Worked questions on a nanobody facing a thioredoxin family protein

The target is a thioredoxin family protein from Maribellus, possibly one domain of a longer protein: MIVAKNEIVSAKLENLQNKYLLEILDNSFQFNPEMRLSTVYEDTLSFIDILSKEPKLIFYFSGLTCESCVQSELLRLKGKSKDIDSDNIILLVAYENIRSLFLMCRSNEVNYPAYIILEDSFGLNADAQHLPYYFVADDYLWMKDFFAIDQNTPEITDKYLEIIFSKYFQ
The binder is a nanobody, and its starting sequence is: EVQLVESGGGLVQAGGSLRLSCAASGSLSSIGALRWYRQAPGKQRELVASINSRGITAYVDSVKGRFTISRDNAENTLYLQMNSLKPEDTAVYYCWDPAQARPTGKYWGQGTQVTVSS

Folding the sequences together gives this model.
Amino acid sequence: MIVAKNEIVSAKLENLQNKYLLEILDNSFQFNPEMRLSTVYEDTLSFIDILSKEPKLIFYFSGLTCESCVQSELLRLKGKSKDIDSDNIILLVAYENIRSLFLMCRSNEVNYPAYIILEDSFGLNADAQHLPYYFVADDYLWMKDFFAIDQNTPEITDKYLEIIFSKYFQ
Amino acid sequence: EVQLVESGGGLVQAGGSLRLSCAASGSLSSIGALRWYRQAPGKQRELVASINSRGITAYVDSVKGRFTISRDNAENTLYLQMNSLKPEDTAVYYCWDPAQARPTGKYWGQGTQVTVSS
Repeated sequence: MIVAKNEIVSAKLENLQNKYLLEILDNSFQFNPEMRLSTVYEDTLSFIDILSKEPKLIFYFSGLTCESCVQSELLRLKGKSKDIDSDNIILLVAYENIRSLFLMCRSNEVNYPAYIILEDSFGLNADAQHLPYYFVADDYLWMKDFFAIDQNTPEITDKYLEIIFSKYFQ
Repeated sequence: EVQLVESGGGLVQAGGSLRLSCAASGSLSSIGALRWYRQAPGKQRELVASINSRGITAYVDSVKGRFTISRDNAENTLYLQMNSLKPEDTAVYYCWDPAQARPTGKYWGQGTQVTVSS
């Protein structure tokens, strides 16, 4: 029906407008180097400890992110990163406990370094909306190339990853 | 994936010195923090020292002032200079990168034995 198609297009436009605003608001962020993280092996470390002079692509999500959204994005990331050293990609997850991180990683066959954030979040505007996102970081601690993930436009996420891999990892 | 190989251990008298090395198979510039751990017979493995990509170090209290961790990104090598060694420092020493903690497995190398005789 024409009305149903117009509602779908309008919803996609609103999501893209929100994404555009988030990418303006959240892209100028300086990380706390001492943000506490934990591995699945219960080692505690600081955010600066997972960063290096060379950039890392970080995929962030939380326990409030829809599970199917996380699963779809992990599949996309695996498909797009086949030729990329997996040490360049980090999963950073705001889960309540280490066991939840371990189970998520096993069920999705995750083969990237993965950490739980021991604080609530980075405090970004995207965090208030419980959105998953990508960004690039190195030990200079400034956010680069922030990307709010919109599950309704996966082709844009594909292009983002292609650009990031070409820009930083080839 | 960067692999780490420990060396430089040996037998030394109390009060002596040793320098441990941890050679990386790739560039240290892509690695964040690096850590030295040790494990004495019948004991749990314990953190000894840590250095991050900015060169900031941390030590367990029992080795402060005696041990110095350093990294040489040009040589792709992590070092642990151990001075004023005590019999309590006797252990197998391991280097490890906790920032590459993959859910598929934790890999420890062979380590290097340090034995301090009285």

Both chains are numbered sequentially from the first residue shown. The complexes here are computer models and the binding outcomes are predictions drawn from them; nothing has been measured, and whether any of these designs really binds is unknown.

The modelled site on the target combines a strand (T39 to L45), a loop (L51 to E54), a second loop (V110 to P113) leading into A114 and Y115, and helix residues including D87 and C105. Acidic side chains are frequent: D43, D49, E54, D87 and D139. In the starting binder, CDR1 lies along the L51 to E54 loop, CDR2 reaches D139, and CDR3 covers much of the rest. There, binder R102 forms a salt bridge with target D87, and binder K106 forms one with target D43.

Each variant below is compared with the running best, which changes only when a variant is predicted to bind better.

1. Q: Binder P103, in CDR3, rests against target C105. Would the P103->V variant be preferred over the running best for engaging the target?
A: No, the running best is predicted to bind far better, and it stays. The model finds no reliable placement for V103, so there are no new contacts to read. Valine is nonpolar, as proline is, so polarity does not account for the loss.

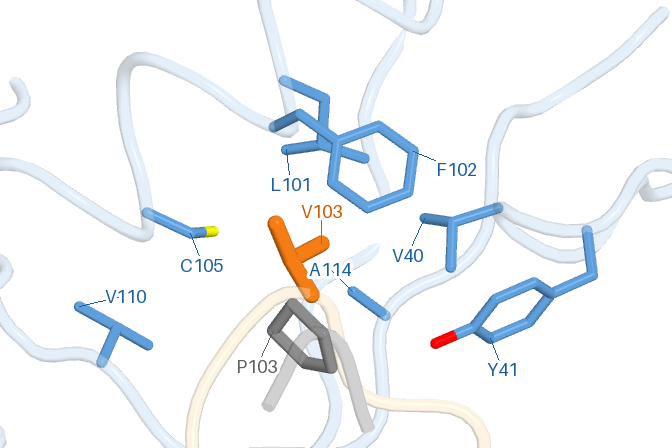
Close-up of P103->V, old side chain gray, new one orange, and target residues V40, Y41, L101, F102, C105, V110 and A114 blue. These views use one predicted model apiece and draw its polar contacts as dashes; the discussion ignores those that don't recur across predictions.

2. Q: The same proline, still touching target C105, is now replaced by an acid. With respect to the target, does the P103->D variant of the binder bind more tightly than the running best?
A: No; binding is predicted to be far weaker, and the running best is kept. Again no dependable pose emerges. A charged side chain probably suits the nonpolar surroundings of C105 poorly, though the valine result shows that charge need not be the only problem here.

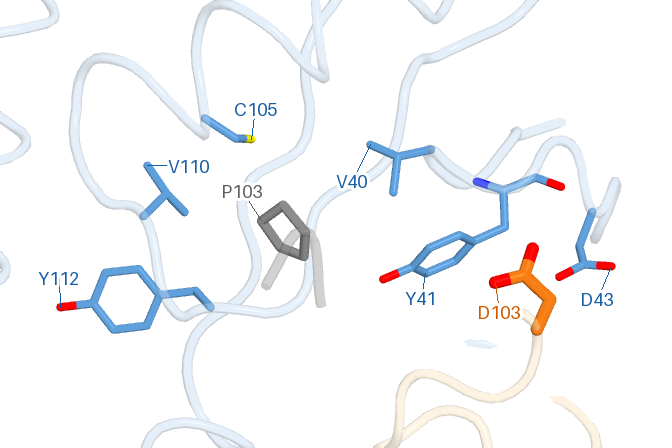
Close-up of P103->D, laid onto the earlier design's pose, with target residues V40, Y41, D43, C105, V110 and Y112.

3. Q: Binder S29, in CDR1, makes backbone hydrogen bonds to target S52, K53 and E54. Does the S29->D variant bind the target more tightly than the running best does?
A: Yes, more tightly, according to the prediction, and D29 is carried forward. It keeps the backbone pairing with K53 and E54 and now packs against both. The bond to S52 goes, and neighbouring S30 loses its own bond to S52 and its packing on E54. Attraction to the positive K53 may help, although no salt bridge is modelled and E54 is a like charge close by.

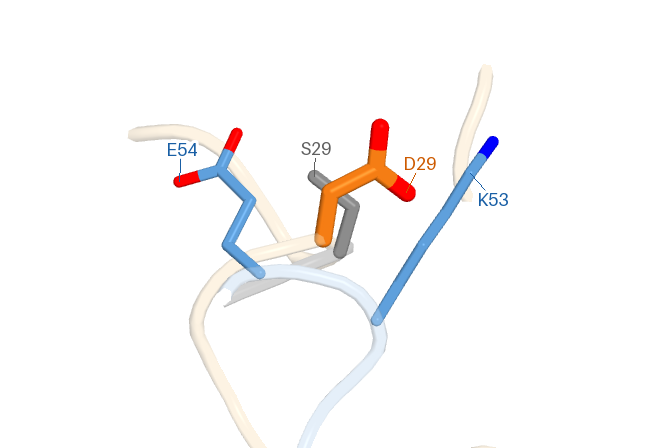
Close-up of S29->D with target residues K53 and E54.

4. Q: Binder G32, in CDR1, only grazes target D49, L51 and S52. With G32->L, is binding to the target tightened or loosened?
A: Loosened, by the look of the prediction, and by a wide margin; G32 stays. The variant has no trustworthy modelled pose. Leucine is far bulkier than glycine, so a lack of room against the target is a plausible cause.

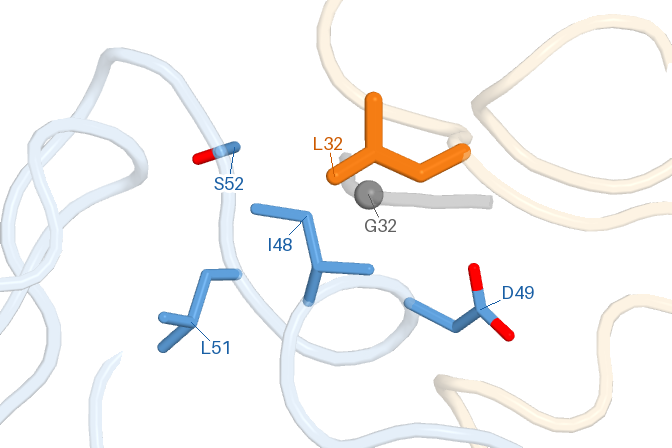
Close-up of G32->L with target residues I48, D49, L51 and S52.

5. Q: Binder G105, in CDR3, gives a backbone hydrogen bond to target Y41. What's the verdict on G105->D?
A: Unfavourable, with weaker binding predicted, so G105 remains. Yet D105 keeps the bond to Y41, and binder A99 even gains packing on target I50. The contacts do not explain the loss.

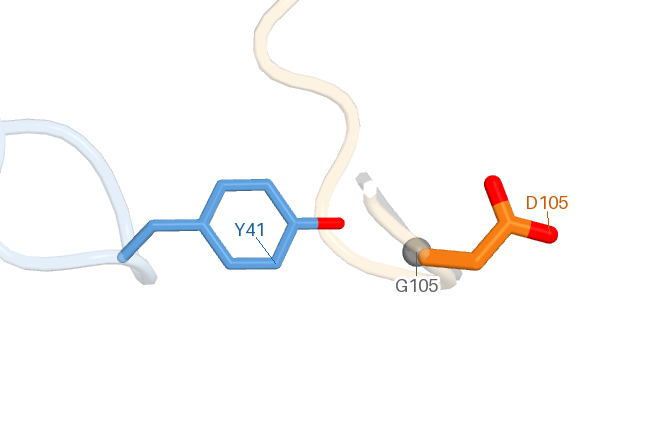
Close-up of G105->D with target residue Y41.

6. Q: The same glycine, with the same bond to target Y41, now receives a neutral side chain. Would the G105->T variant be preferred over the running best for engaging the target?
A: No; neither is predicted to bind better, and the running best is unchanged. T105 keeps the bond to Y41, while binder P98 and A101 both gain contacts with target Y115. Threonine is close to aspartate in size but uncharged, so negative charge may be what hurts at this position.

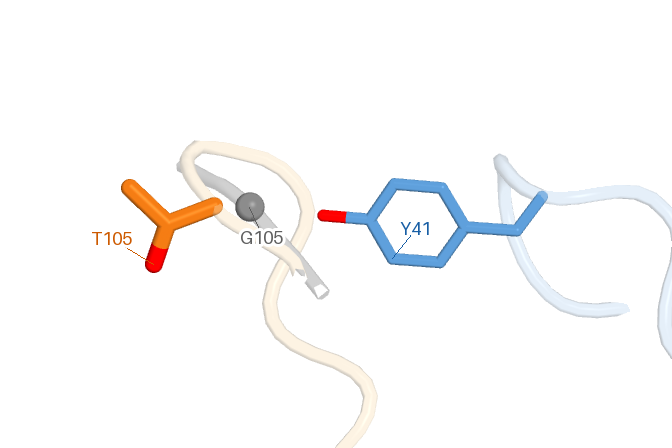
Close-up of G105->T with target residue Y41.

7. Q: Binder A99, in CDR3, makes a backbone hydrogen bond to target Y115. With respect to the target, does the A99->W variant of the binder bind more tightly than the running best?
A: No; binding is predicted to be much weaker, and A99 is kept. No pose can be relied on for W99. The likely reason is size, since tryptophan is very much larger than alanine.

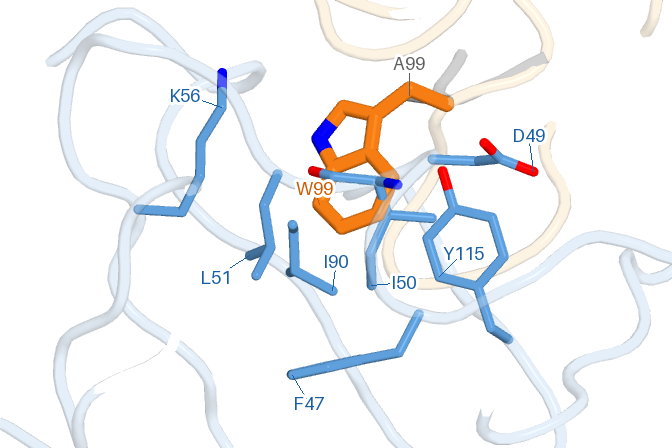
Close-up of A99->W, laid onto the earlier design's pose, with target residues F47, D49, I50, L51, K56, I90 and Y115.

8. Q: Binder T104, in CDR3, hydrogen-bonds to target N111 through its side chain and packs on it. Does the T104->I variant bind the target more tightly than the running best does?
A: No, just as tightly, by prediction, so T104 stays. I104 packs on target R106 and N111 and bonds to N111 through its backbone instead. Binder A99 and Q100 gain packing on target I50 and D87, but binder K106 loses its salt bridge with target D43. These gains and losses may cancel.

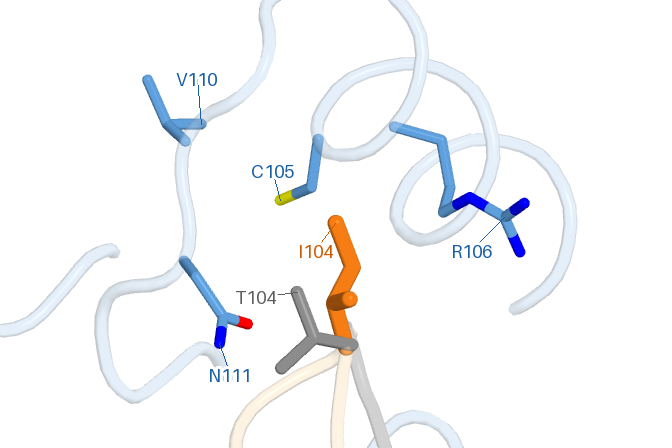
Close-up of T104->I with target residues C105, R106, V110 and N111.

9. Q: Binder S53, in CDR2, hydrogen-bonds to target D139. With S53->D, is binding to the target tightened or loosened?
A: Loosened, and heavily, by the look of the prediction; S53 is retained. The hydrogen bond disappears, leaving two negative side chains near each other, and their repulsion is the probable reason. Binder D29 also loses its contacts with target E54, while a few new CDR3 contacts do not rescue the variant.

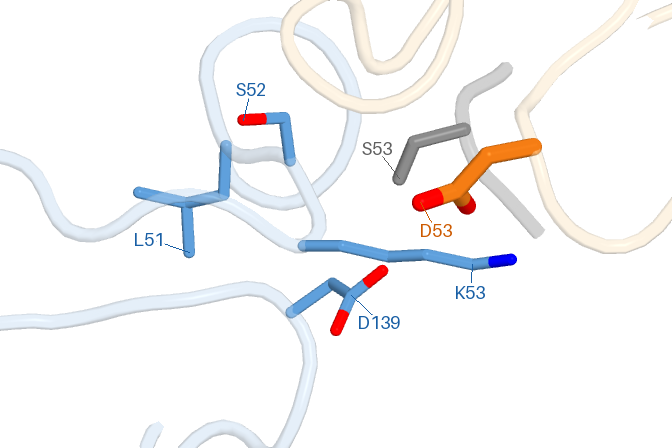
Close-up of S53->D with target residues L51, S52, K53 and D139.

10. Q: Binder Q100, in CDR3, has only marginal contact with target D87 and Y115. What's the verdict on Q100->H?
A: Favourable: binding is predicted to improve, and H100 joins the running best. It packs on D87, while binder P98 gains a backbone hydrogen bond to Y115 and binder A101 packs there. Histidine can carry positive charge, which may suit a position beside an acid.

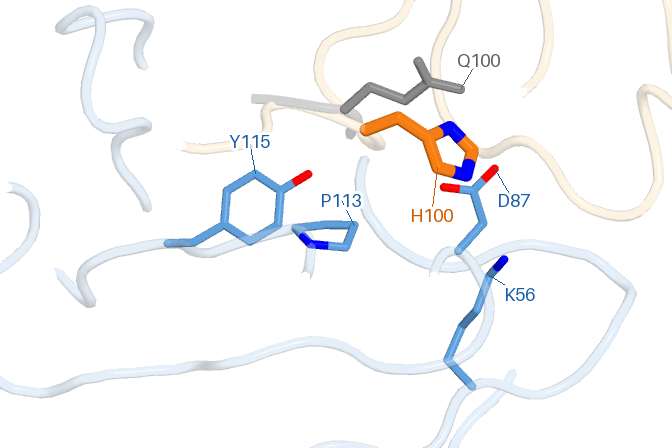
Close-up of Q100->H with target residues K56, D87, P113 and Y115.

11. Q: Binder A99 packs on target I50 and makes a backbone hydrogen bond to target Y115. Would the A99->S variant be preferred over the running best for engaging the target?
A: Yes, it is predicted to bind better, and S99 is carried forward. Its own contacts are the same as before. The changes are nearby: binder H100 now hydrogen-bonds to target K56 and to the backbone of D87, and binder W96 packs on D43, while P98 leaves L45. The benefit may therefore come through the neighbours.

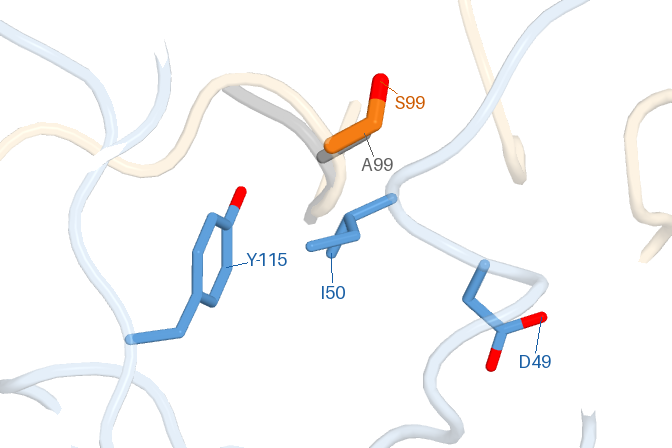
Close-up of A99->S with target residues D49, I50 and Y115.

12. Q: Binder S30, in CDR1, makes a backbone hydrogen bond to target K56. With respect to the target, does the S30->K variant of the binder bind more tightly than the running best?
A: No, binding is predicted to be essentially unchanged, and S30 stays. K30 keeps that bond and adds packing on target E54. Opposite charges should attract here, but no salt bridge is modelled, which may be why little is gained.

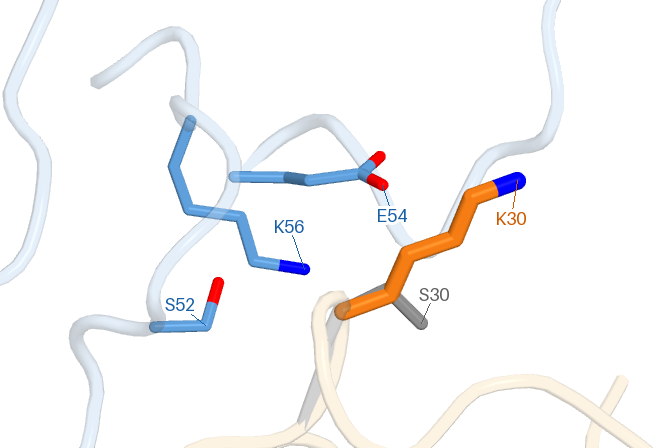
Close-up of S30->K with target residues S52, E54 and K56.

13. Q: Binder A101, in CDR3, packs on target T39 and Y115 and makes backbone hydrogen bonds to A114 and Y115. Does the A101->G variant bind the target more tightly than the running best does?
A: No, less tightly, according to the prediction, so A101 is kept. G101 retains the backbone bonds but has no side chain to pack with. Binder H100 also loses its hydrogen bonds to K56 and D87 and its packing on P113. Losing even a small nonpolar group probably costs something here.

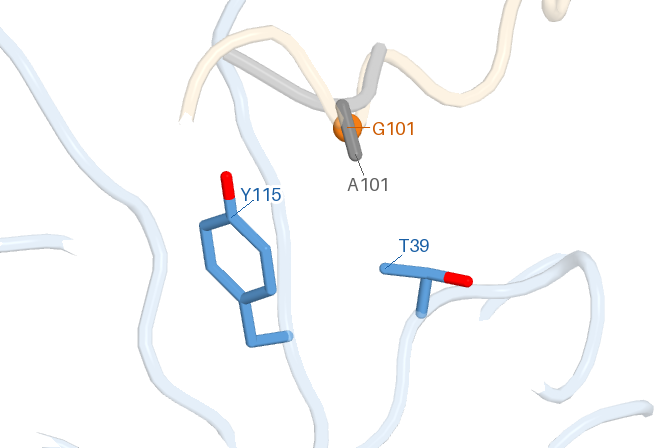
Close-up of A101->G with target residues T39 and Y115.

14. Q: Binder K106, in CDR3, packs on target Y41, bonds to it through its backbone, and forms a salt bridge with target D43. With K106->R, is binding to the target tightened or loosened?
A: Seemingly neither, by prediction, and K106 remains. R106 of the binder reproduces all of those contacts, and binder Y37 gains a hydrogen bond to D43. Both side chains are positive, which fits the even result.

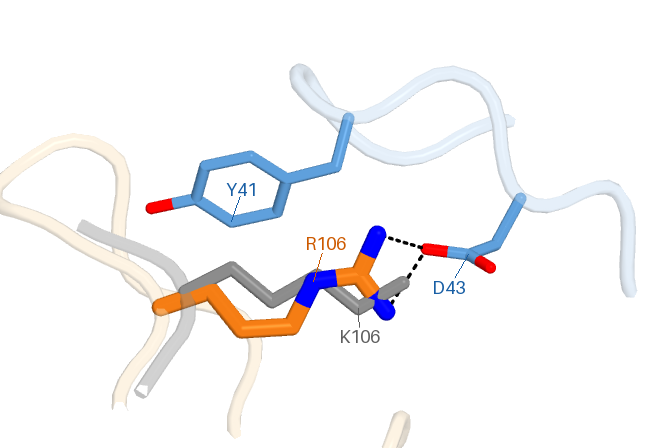
Close-up of K106->R with target residues Y41 and D43.

15. Q: Binder A101, with the same contacts to target T39, A114 and Y115, is now enlarged. What's the verdict on A101->L?
A: Neutral. Binding is predicted to be unchanged, and A101 stays. L101 keeps every earlier contact and adds packing on Y41. Elsewhere, binder R102 loses its backbone bond to Y41 and H100 its bond to D87, which may offset the extra nonpolar contact.

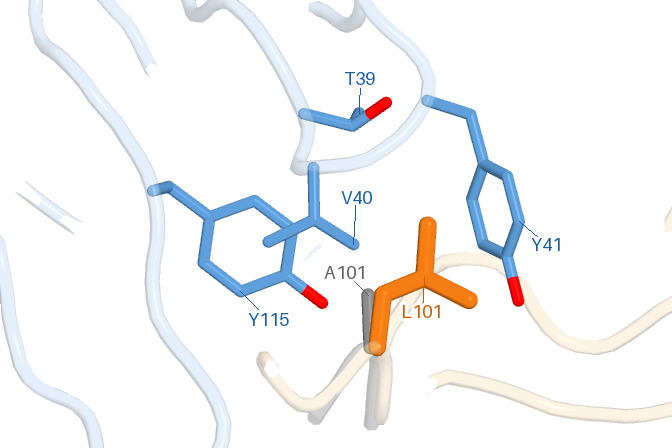
Close-up of A101->L with target residues T39, V40, Y41 and Y115.

16. Q: Binder P103 now packs on target V40, C105 and V110. Would the P103->I variant be preferred over the running best for engaging the target?
A: No; neither is predicted to bind better, so P103 is kept. I103 still packs on V40 and C105, exchanging V110 for F102 and R106. One nonpolar side chain seems to stand in for another. Valine failed here earlier, but in a different background, and the contacts do not explain the contrast.

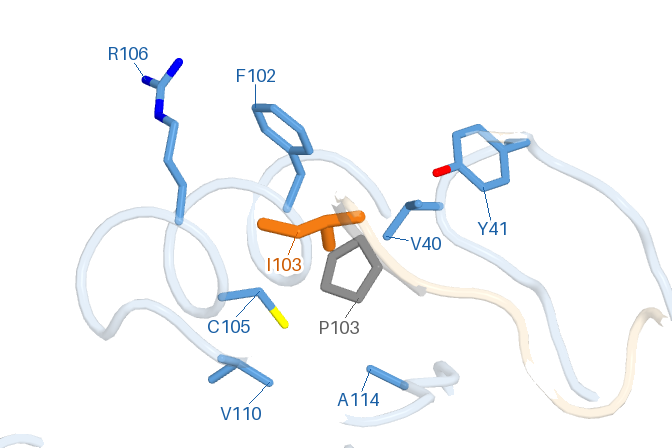
Close-up of P103->I with target residues V40, Y41, F102, C105, R106, V110 and A114.

17. Q: Binder A101, still packed on target T39 and Y115 and backbone-bonded to A114 and Y115, meets a larger ring system. With respect to the target, does the A101->W variant of the binder bind more tightly than the running best?
A: No; binding is predicted to be far weaker, and A101 stays. W101 packs widely, on T39, V40, Y41, A114 and Y115, but its backbone bonds are gone, as are those from binder R102 and G105 to Y41. Its bulk probably disturbs the loop's fit.

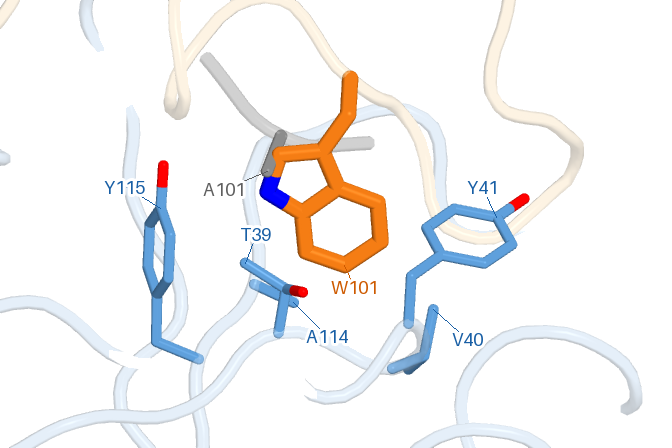
Close-up of A101->W with target residues T39, V40, Y41, A114 and Y115.

The overall best is thus the variant carrying S29->D, Q100->H and A99->S, predicted to bind far better than the start: EVQLVESGGGLVQAGGSLRLSCAASGSLDSIGALRWYRQAPGKQRELVASINSRGITAYVDSVKGRFTISRDNAENTLYLQMNSLKPEDTAVYYCWDPSHARPTGKYWGQGTQVTVSS

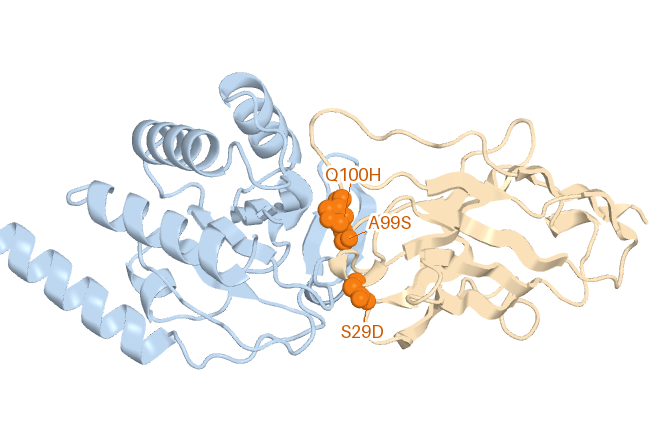
The whole final complex, target pale blue and binder pale orange, with the side chains that differ from the start as orange spheres.

What does this target want from a binder? The predictions favor a CDR3 that follows the target's strand and the stretch from V110 to Y115 closely, keeping its backbone hydrogen bonds. Position 101 needs a modest nonpolar side chain: alanine and leucine serve equally, glycine is too little and tryptophan too much. Position 99 should stay small, with serine preferred to alanine. Position 100 suits histidine, beside D87 and K56. Position 103 favors proline, with isoleucine tolerated in the final background; aspartate is best avoided, and valine remains an unexplained failure.

Charge needs placing with care. A positive residue at 106 answers D43, and R102 appears to do the same for D87, though it was never varied. Aspartate helps at 29, next to K53, but harms at 53, facing D139, and at 105. Glycine at 32 should not give way to bulky leucine. Positions 30 and 104 look more permissive, since lysine and isoleucine there change little. The broad lesson is that added contacts alone do not predict a gain: a new side chain must also leave the neighbouring contacts in place.